Side-chain changes in a minibinder against the sensor kinase RcsC

The target comes from RcsC, a bacterial sensor histidine kinase, and has this sequence: MSDPRTPGQKPVILVVEDQPDERFLAATLLEDTGFSVIEAETAERALAILNDRGDDVSVVFSDVRTPGPIGGFELARIIGVTWPRVRVLLTSGDAGDQPSDLRVSATFIPKPWRAEDILAWVEQAAGRSPGGDAGPEVIGPGGKIMSGPRET

The site combines a helical stretch of the target, bearing acidic residues (Asp21, Glu22, Glu31, Asp32) and hydrophobic ones (Phe24, Leu25, Leu29), with the region from Pro112 to Leu119 and the nearby segment from Ile139 to Ile145.

The starting binder is a helical protein of 94 residues: SEEMRRKVERLIERIDEMARRQLAENPDAEELREEFELLRVQLERLLRKVERGEAGPEDREFFRVALEFLLDGRANFEESEGYFEAVRRYARGQ

In silico complex, binder last:
């Protein structure tokens, strides 16, 4: 039986971005690399997709600032509770966009992101097995912020 | 396909915006202007091939080069030298 997270299958990446140009760049890069991509313009649309196909989605790549009542931080929190096997990558153009309490496996990357940075992370995240490595991962500074530690 | 055609058209638009920004930041860079002009010509040739259903593996690879150039150039244009060499190699194969 095929599993979207098996190396022989196209992992599914849900791209959440309201700006058409940014959404185009992310989707095009990921598709050209061998991922299946579903696009959403808002977090609410992304949640509807996840409710329908969440077991098929390996990664959500979302802008922190999306239009509507739910932003990327709230989206990541909901995903962490409801679809804990889904990995979340958040991006923002504002260096001050740091969640104060993000307890899910979400990684943060500043805009403008580079192709190699996104691809390296997504390939690792889409191939991860929850049974193999469950601990949160913290990467030091250097222009990349990874969330996973609890706030104290 | 029509989706690929639209992707190439959008890529051209984004590269034009990057070119304008970079040339404004480097007003004396005639060589840079020539490189962007060559890139634009090659992307237009790619678009015509896609429109005619004639794009092959080398053309798909060039699309990827141009896409990565746009993405990486937005973040760090200093890394763009290899992309211009790749554009020149593609142009010579056409």
């Amino acid at each position: 039986m095929s599993d979207p997270r098996t190396p022989g299958q196209k992992p599914v990446i849900l791209v959440v971005e309201d700006q058409p140009d940014e959404r185009f760049l992310a989707a095009t890069l990921l598709e050209d690399t061998g991922f299946s991509v579903i696009e959403a313009e808002t977090a609410e649309r992304a949640l509807a997709i996840l409710n329908d196909r969440g077991d098929d989605v390996s990664v959500v790549f979302s802008d922190v600032r999306t239009p509507g009542p739910i932003g990327g931080f709230e989206l990541a929190r909901i995903i962490g509770v409801t679809w804990p096997r889904v990995r979340v990558l958040l991006t923002s153009g504002d260096a001050g966009d740091q969640p104060s309490d993000l307890r899910v496996s979400a990684t943060f990357i500043p805009k403008p992101w580079r192709a190699e940075d996104i691809l390296a992370w997504v390939e690792q995240a889409a191939g991860r097995s929850p049974g193999g490595d469950a601990g949160p991962e913290v990467i030091g500074p250097g222009g990349k912020i990874m969330s996973g530690p609890r706030e104290t | 396909s029509e989706e690929m055609r639209r992707k190439v058209e959008r890529l051209i638009e984004r590269i034009d915006e990057m070119a304008r920004r970079q040339l404004a930041e480097n007003p004396d860079a005639e060589e840079l202007r020539e490189e962007f002009e060559l890139l634009r010509v090659q992307l237009e040739r790619l678009l015509r091939k896609v429109e005619r259903g004639e794009a092959g593996p080398e053309d798909r690879e060039f699309f990827r080069v141009a896409l990565e150039f746009l993405l990486d150039g937005r973040a760090n244009f200093e890394e763009s030298e290899g992309y211009f060499e790749a554009v020149r190699r593609y142009a010579r194969g056409q």

Each step alters the working design, meaning the best binder up to that point. All structures and effects on binding described here are computed, not measured.

Step 1 is A75Q, and the variant is predicted to bind the target worse. Ala75, on binder helix 3, rests against target Pro112 and Arg114. With glutamine there, the binder cannot be placed reliably, so its new contacts are unknown. One possibility is that this target loop leaves too little room for a longer side chain.

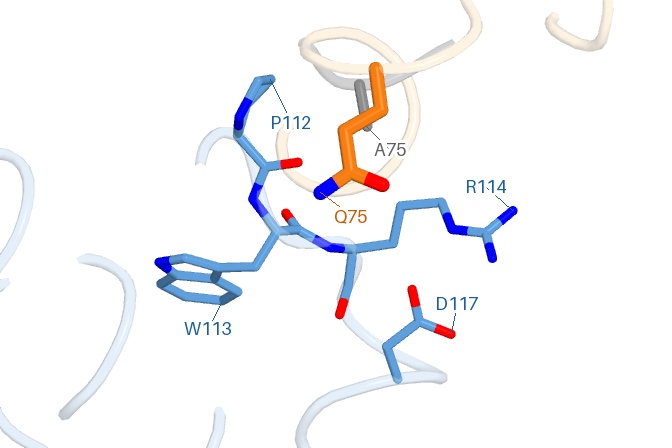
A75Q is laid onto the earlier design's pose, with the old side chain in gray, the new one in orange, and target Pro112, Trp113, Arg114 and Asp117 in blue. Throughout, dashed lines are the polar contacts of just the one model drawn; some don't hold up in repeat predictions, and the text doesn't count them.

In step 2, the R10E variant looks like a worse binder than the working design in the prediction. Arg10, on binder helix 1, forms a salt bridge with target Asp21, hydrogen bonds to the backbone of Pro20 and lies against Phe24. Glutamate keeps only the Phe24 contact. Binder Glu17 is no longer close to the like charge of target Asp21, but that relief apparently does not repay the lost polar bonds.

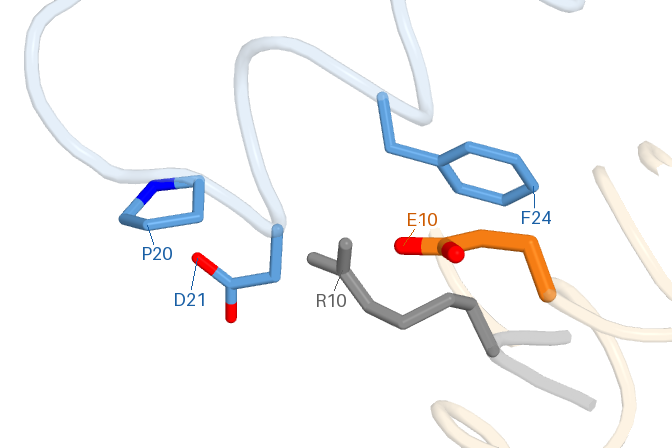
R10E is shown with target Pro20, Asp21 and Phe24.

Step 3 combines K7R/A75Q, which sharply lowers predicted affinity relative to the working design. Binder Lys7 ordinarily touches target Phe24 and pairs with Glu31, while binder Ala75 meets target Pro112 and Arg114. The variant has no dependable bound arrangement. Its decline exceeds that of A75Q alone, suggesting that the arginine adds a cost in this combination.

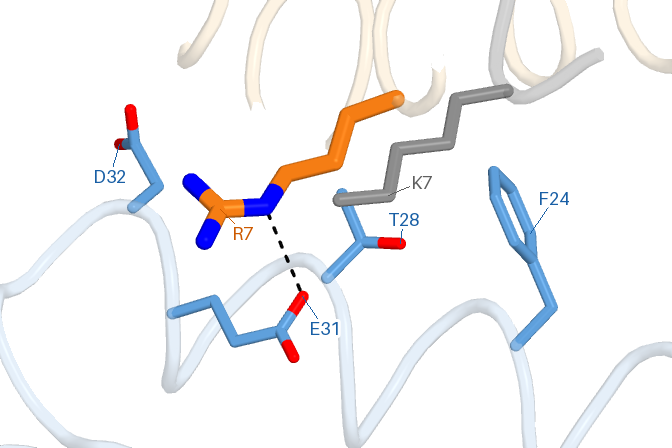
K7R is shown with target Phe24, Thr28, Glu31 and Asp32.

When R74N is applied in step 4, binding is expected to weaken greatly. Arg74, on binder helix 3, makes a salt bridge with target Glu22. Asparagine is shorter and neutral, so loss of that pairing is a plausible cause, although the variant's placement is too uncertain to confirm it.

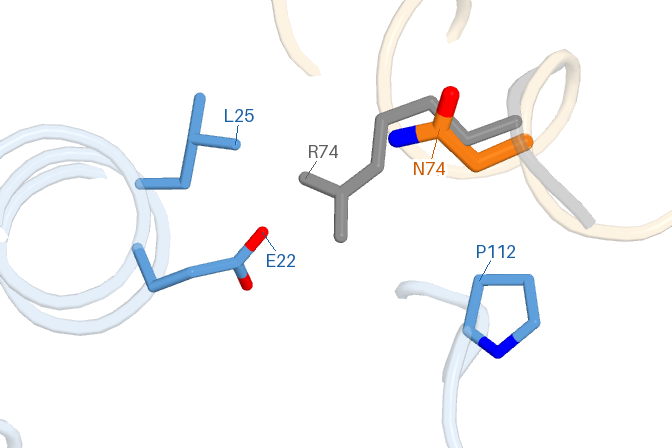
R74N is laid onto the earlier design's pose beside target Glu22, Leu25 and Pro112.

For the K7E variant of step 5, modelled binding deteriorates severely. The change puts a negative charge where binder Lys7 pairs with target Glu31, which would be expected to turn attraction into repulsion. This remains an inference, since no trustworthy complex emerges.

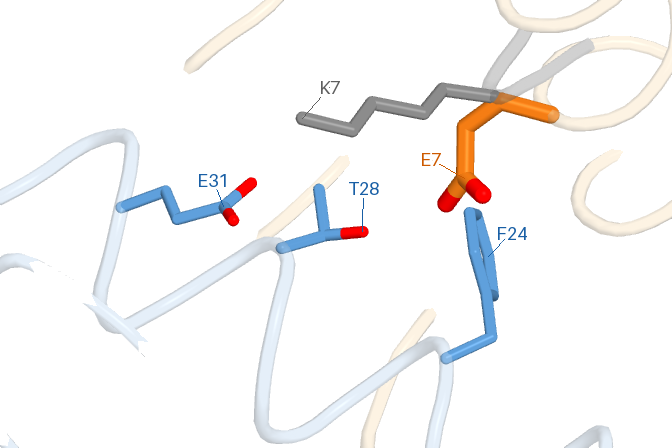
K7E is laid onto the earlier design's pose beside target Phe24, Thr28 and Glu31.

Step 6 is E68Y, and the variant is predicted to bind the target better. Glu68, on binder helix 3, touches only target Ala115, whereas tyrosine also reaches Leu29. An aromatic ring probably suits these nonpolar neighbours better than a carboxylate, which is costly to shield from water. The gain comes despite the loss of a hydrogen bond between binder Arg64 and target Thr33. E68Y is carried forward.

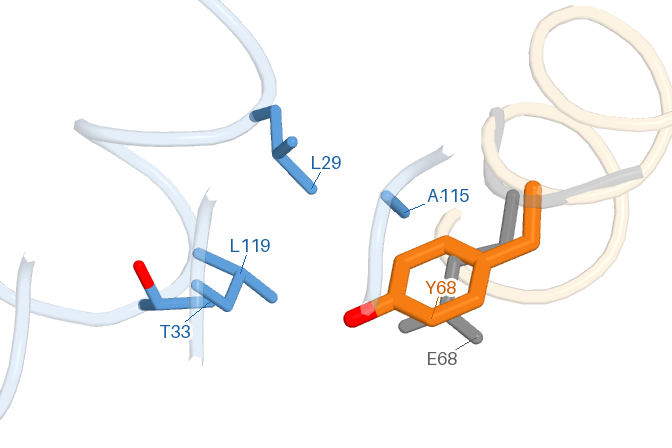
E68Y is shown with target Leu29, Thr33, Ala115 and Leu119.

In step 7, the E3R variant is modelled as a better binder than the working design. Glu3, on binder helix 1, sits near target Glu31, bringing two negative charges together. Arginine replaces that repulsion with a salt bridge to the same residue, which likely accounts for the gain. E3R joins E68Y in the working design.

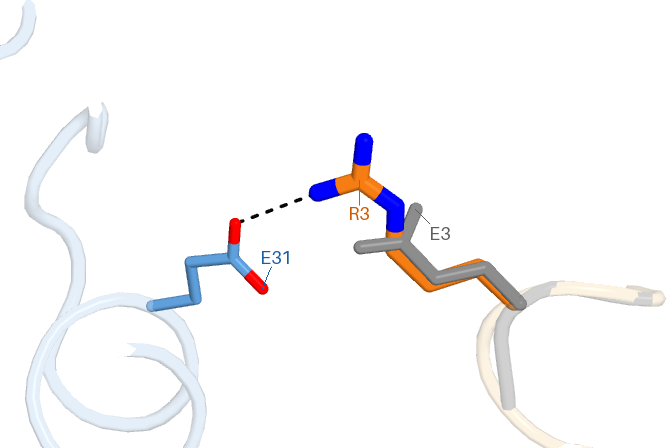
E3R is shown beside target Glu31, with the old binder laid onto the new pose.

Against this new baseline, K7R in step 8 greatly lowers predicted affinity. Binder Lys7 here lies against target Phe24 and Thr28 and bridges to Glu31. Arginine keeps the bridge and the Thr28 contact, but leans on Glu31 in place of Phe24. Elsewhere, binder Arg74 loses a hydrogen bond to the backbone of target Trp113. Positive charge alone seems insufficient at position 7, and the broader tip of arginine may disturb how the binder sits.

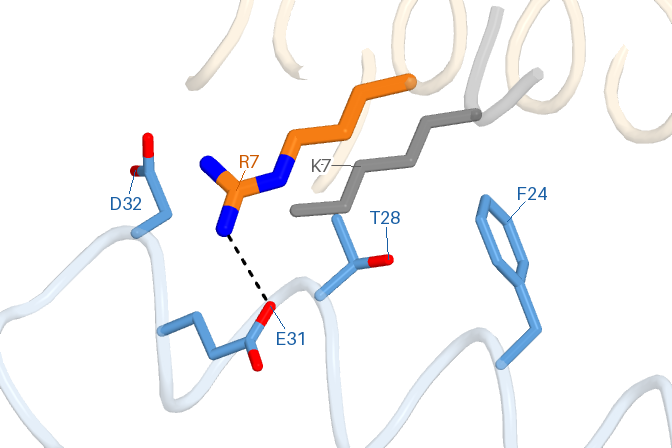
K7R is shown among target Phe24, Thr28, Glu31 and Asp32.

When K7H is applied in step 9, binding is expected to become much weaker. The modelled complex is too uncertain for its contacts to be read. Histidine is shorter than lysine and mostly uncharged at neutral pH, so it probably cannot both lie along target Phe24 and Thr28 and pair with Glu31.

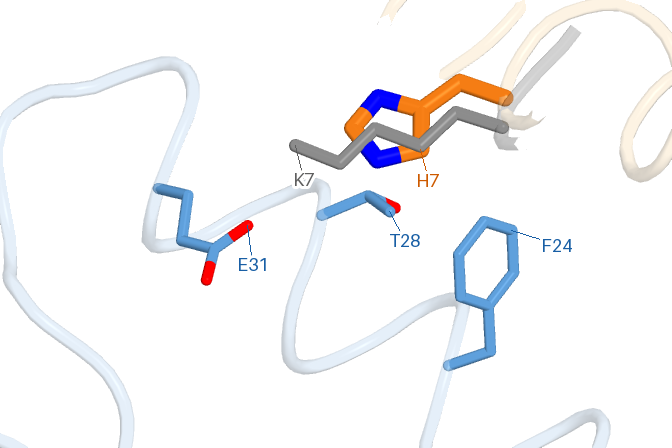
K7H is shown with target Phe24, Thr28 and Glu31.

For the L70A/L71A variant of step 10, computed binding improves. On binder helix 3, Leu70 contacts target Leu25, and Leu71 contacts target Leu25, Leu29, Trp113 and Ala115. The alanines only graze this patch, but contacts appear elsewhere: binder Arg14, Tyr68 and Asp72 now meet target Phe24, Leu119 and Arg114, respectively. Smaller side chains may let the surrounding surfaces settle together, though neither change can be credited separately. Both are carried forward.

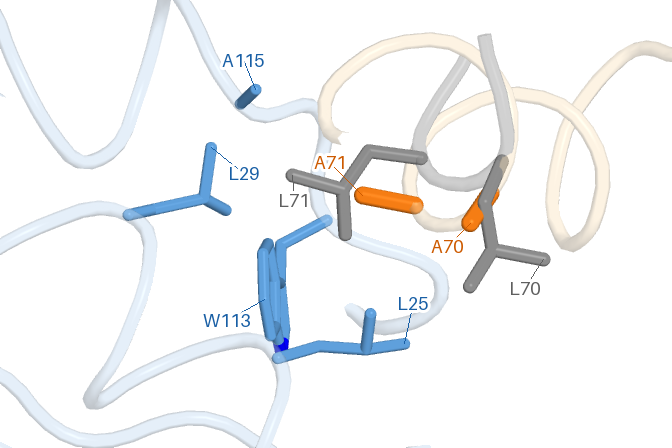
L70A/L71A is shown with target Leu25, Leu29, Trp113 and Ala115.

Step 11 is R74G/E79D, and the variant is predicted to bind far worse. In the working design, Arg74 pairs with target Glu22, lies against Leu25 and Trp113, and hydrogen bonds to the Trp113 backbone. Glycine makes no lasting contact. In a binder loop, Glu79 touches target Gly142 and bonds to its backbone, whereas aspartate forms a salt bridge with target Arg114. New contacts from binder Arg14 and Arg64 to target Leu25 and Asp32 do not compensate. Step 4 makes loss of the arginine a likely contributor, but the two changes are not separated here.

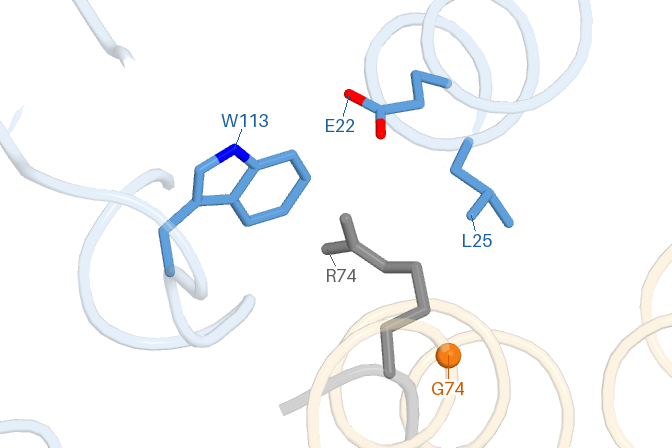
R74G is shown with target Glu22, Leu25 and Trp113.

In step 12, the R74N/G82P variant looks like a much poorer binder than the working design in the prediction. Asparagine gives up the arginine's contacts and only brushes target Pro112. Gly82, on binder helix 4, lightly touches target Gly142 and Gly143, while proline holds no steady contact and may strain the helix. Among other shifts, binder Arg14 loses its salt bridge with target Asp21 and its contact with Phe24. The result agrees with R74N alone and leaves the proline's share unknown.

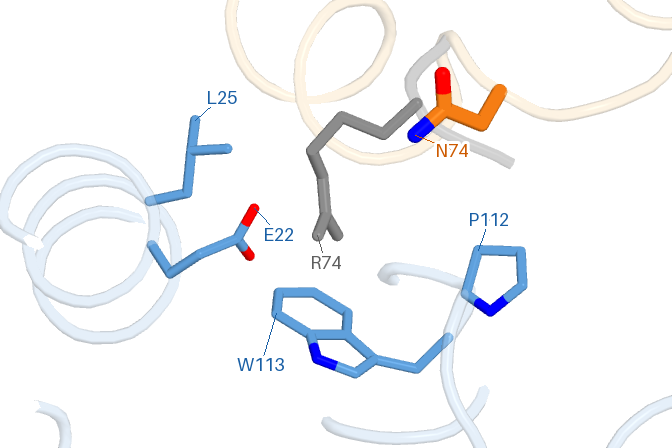
R74N is shown with target Glu22, Leu25, Pro112 and Trp113.

Relative to the working design, K7G in step 13 steeply lowers computed affinity. Binder Lys7 now touches target Thr28 and pairs with Glu31, and the glycine variant yields no reliable placement. Glycine has no side chain to do either job and also tends to destabilize helices. Together with the arginine, glutamate and histidine variants, this suggests that the position needs a side chain that is long, slender and positive.

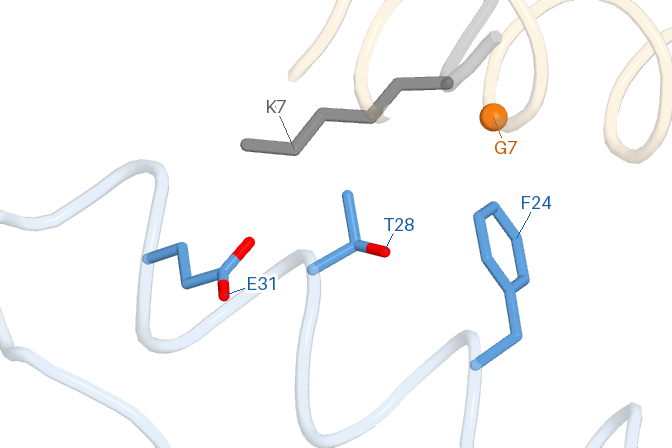
K7G is shown with target Phe24, Thr28 and Glu31.

When Y83R is applied in step 14, binding is expected to weaken greatly. Tyr83, on binder helix 4, lies against target Gly142 and Gly143, while arginine finds no stable partner on the target. Glycines leave their backbone exposed, and a flat ring probably covers that surface better than a flexible, charged chain.

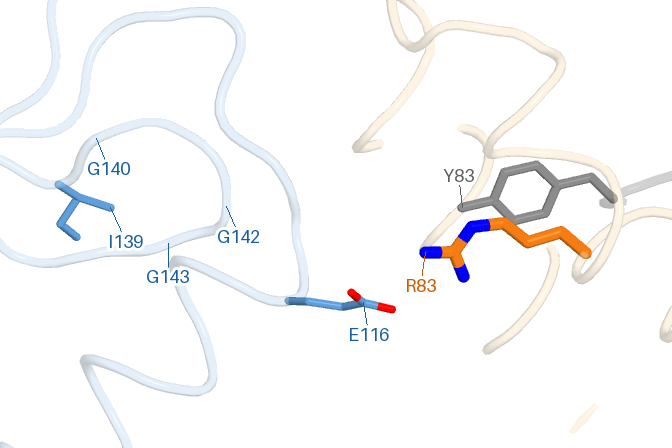
Y83R is shown with target Glu116, Ile139, Gly140, Gly142 and Gly143.

For the R74W/Y83H variant of step 15, predicted binding deteriorates severely. Tryptophan merely skims target Pro112, replacing none of the arginine's contacts with Glu22, Leu25 and Trp113. Histidine, although aromatic, does not keep the tyrosine's hold on target Gly142 and Gly143. Both positions lose their contacts, so the decline cannot be assigned to either alone.

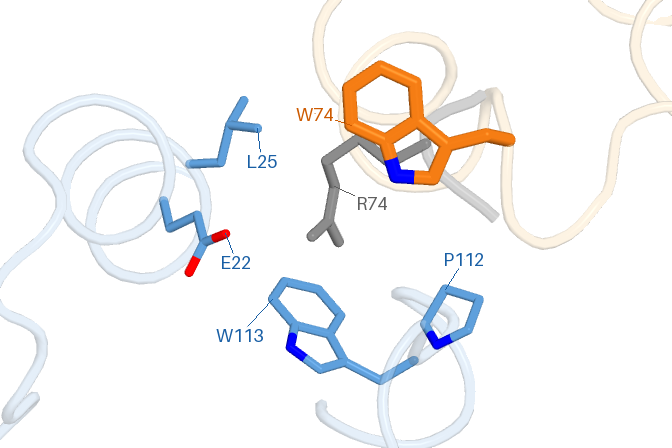
R74W is shown with target Glu22, Leu25, Pro112 and Trp113.

The best design overall carries E3R/E68Y/L70A/L71A. It is predicted to bind far better than the start, with a confidently modelled interface, and has this sequence: SERMRRKVERLIERIDEMARRQLAENPDAEELREEFELLRVQLERLLRKVERGEAGPEDREFFRVALYFAADGRANFEESEGYFEAVRRYARGQ

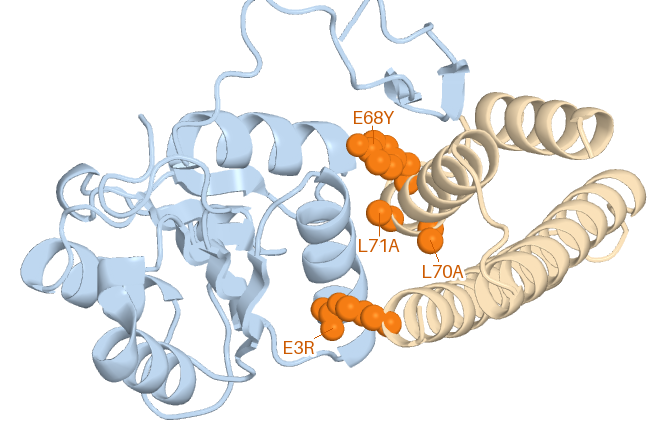
The final complex is shown with the target in pale blue, the binder in pale orange, and the side chains of E3R/E68Y/L70A/L71A as orange spheres.

The predictions favor a binder that meets this target's acidic residues with positive charge. On binder helix 1, Arg3 and Lys7 pair with target Glu31, Arg14 pairs with target Asp21, and Arg10 engages target Pro20 and Phe24. On binder helix 3, Arg64 pairs with target Asp32, and Arg74 binds target Glu22 while resting on Leu25 and Trp113. Tyrosine is favored at binder position 68, against target Leu29, Ala115, Leu119 and Ile139, and at position 83, over target Gly142 and Gly143. Small side chains suit binder positions 70 and 71, taken together, and position 75. The predictions argue against glutamate at binder positions 3, 7, 10 and 68, glutamine at 75, and replacing Arg74 or Tyr83. They also favor keeping binder Lys7 exactly as it is, since even arginine is a poor substitute there.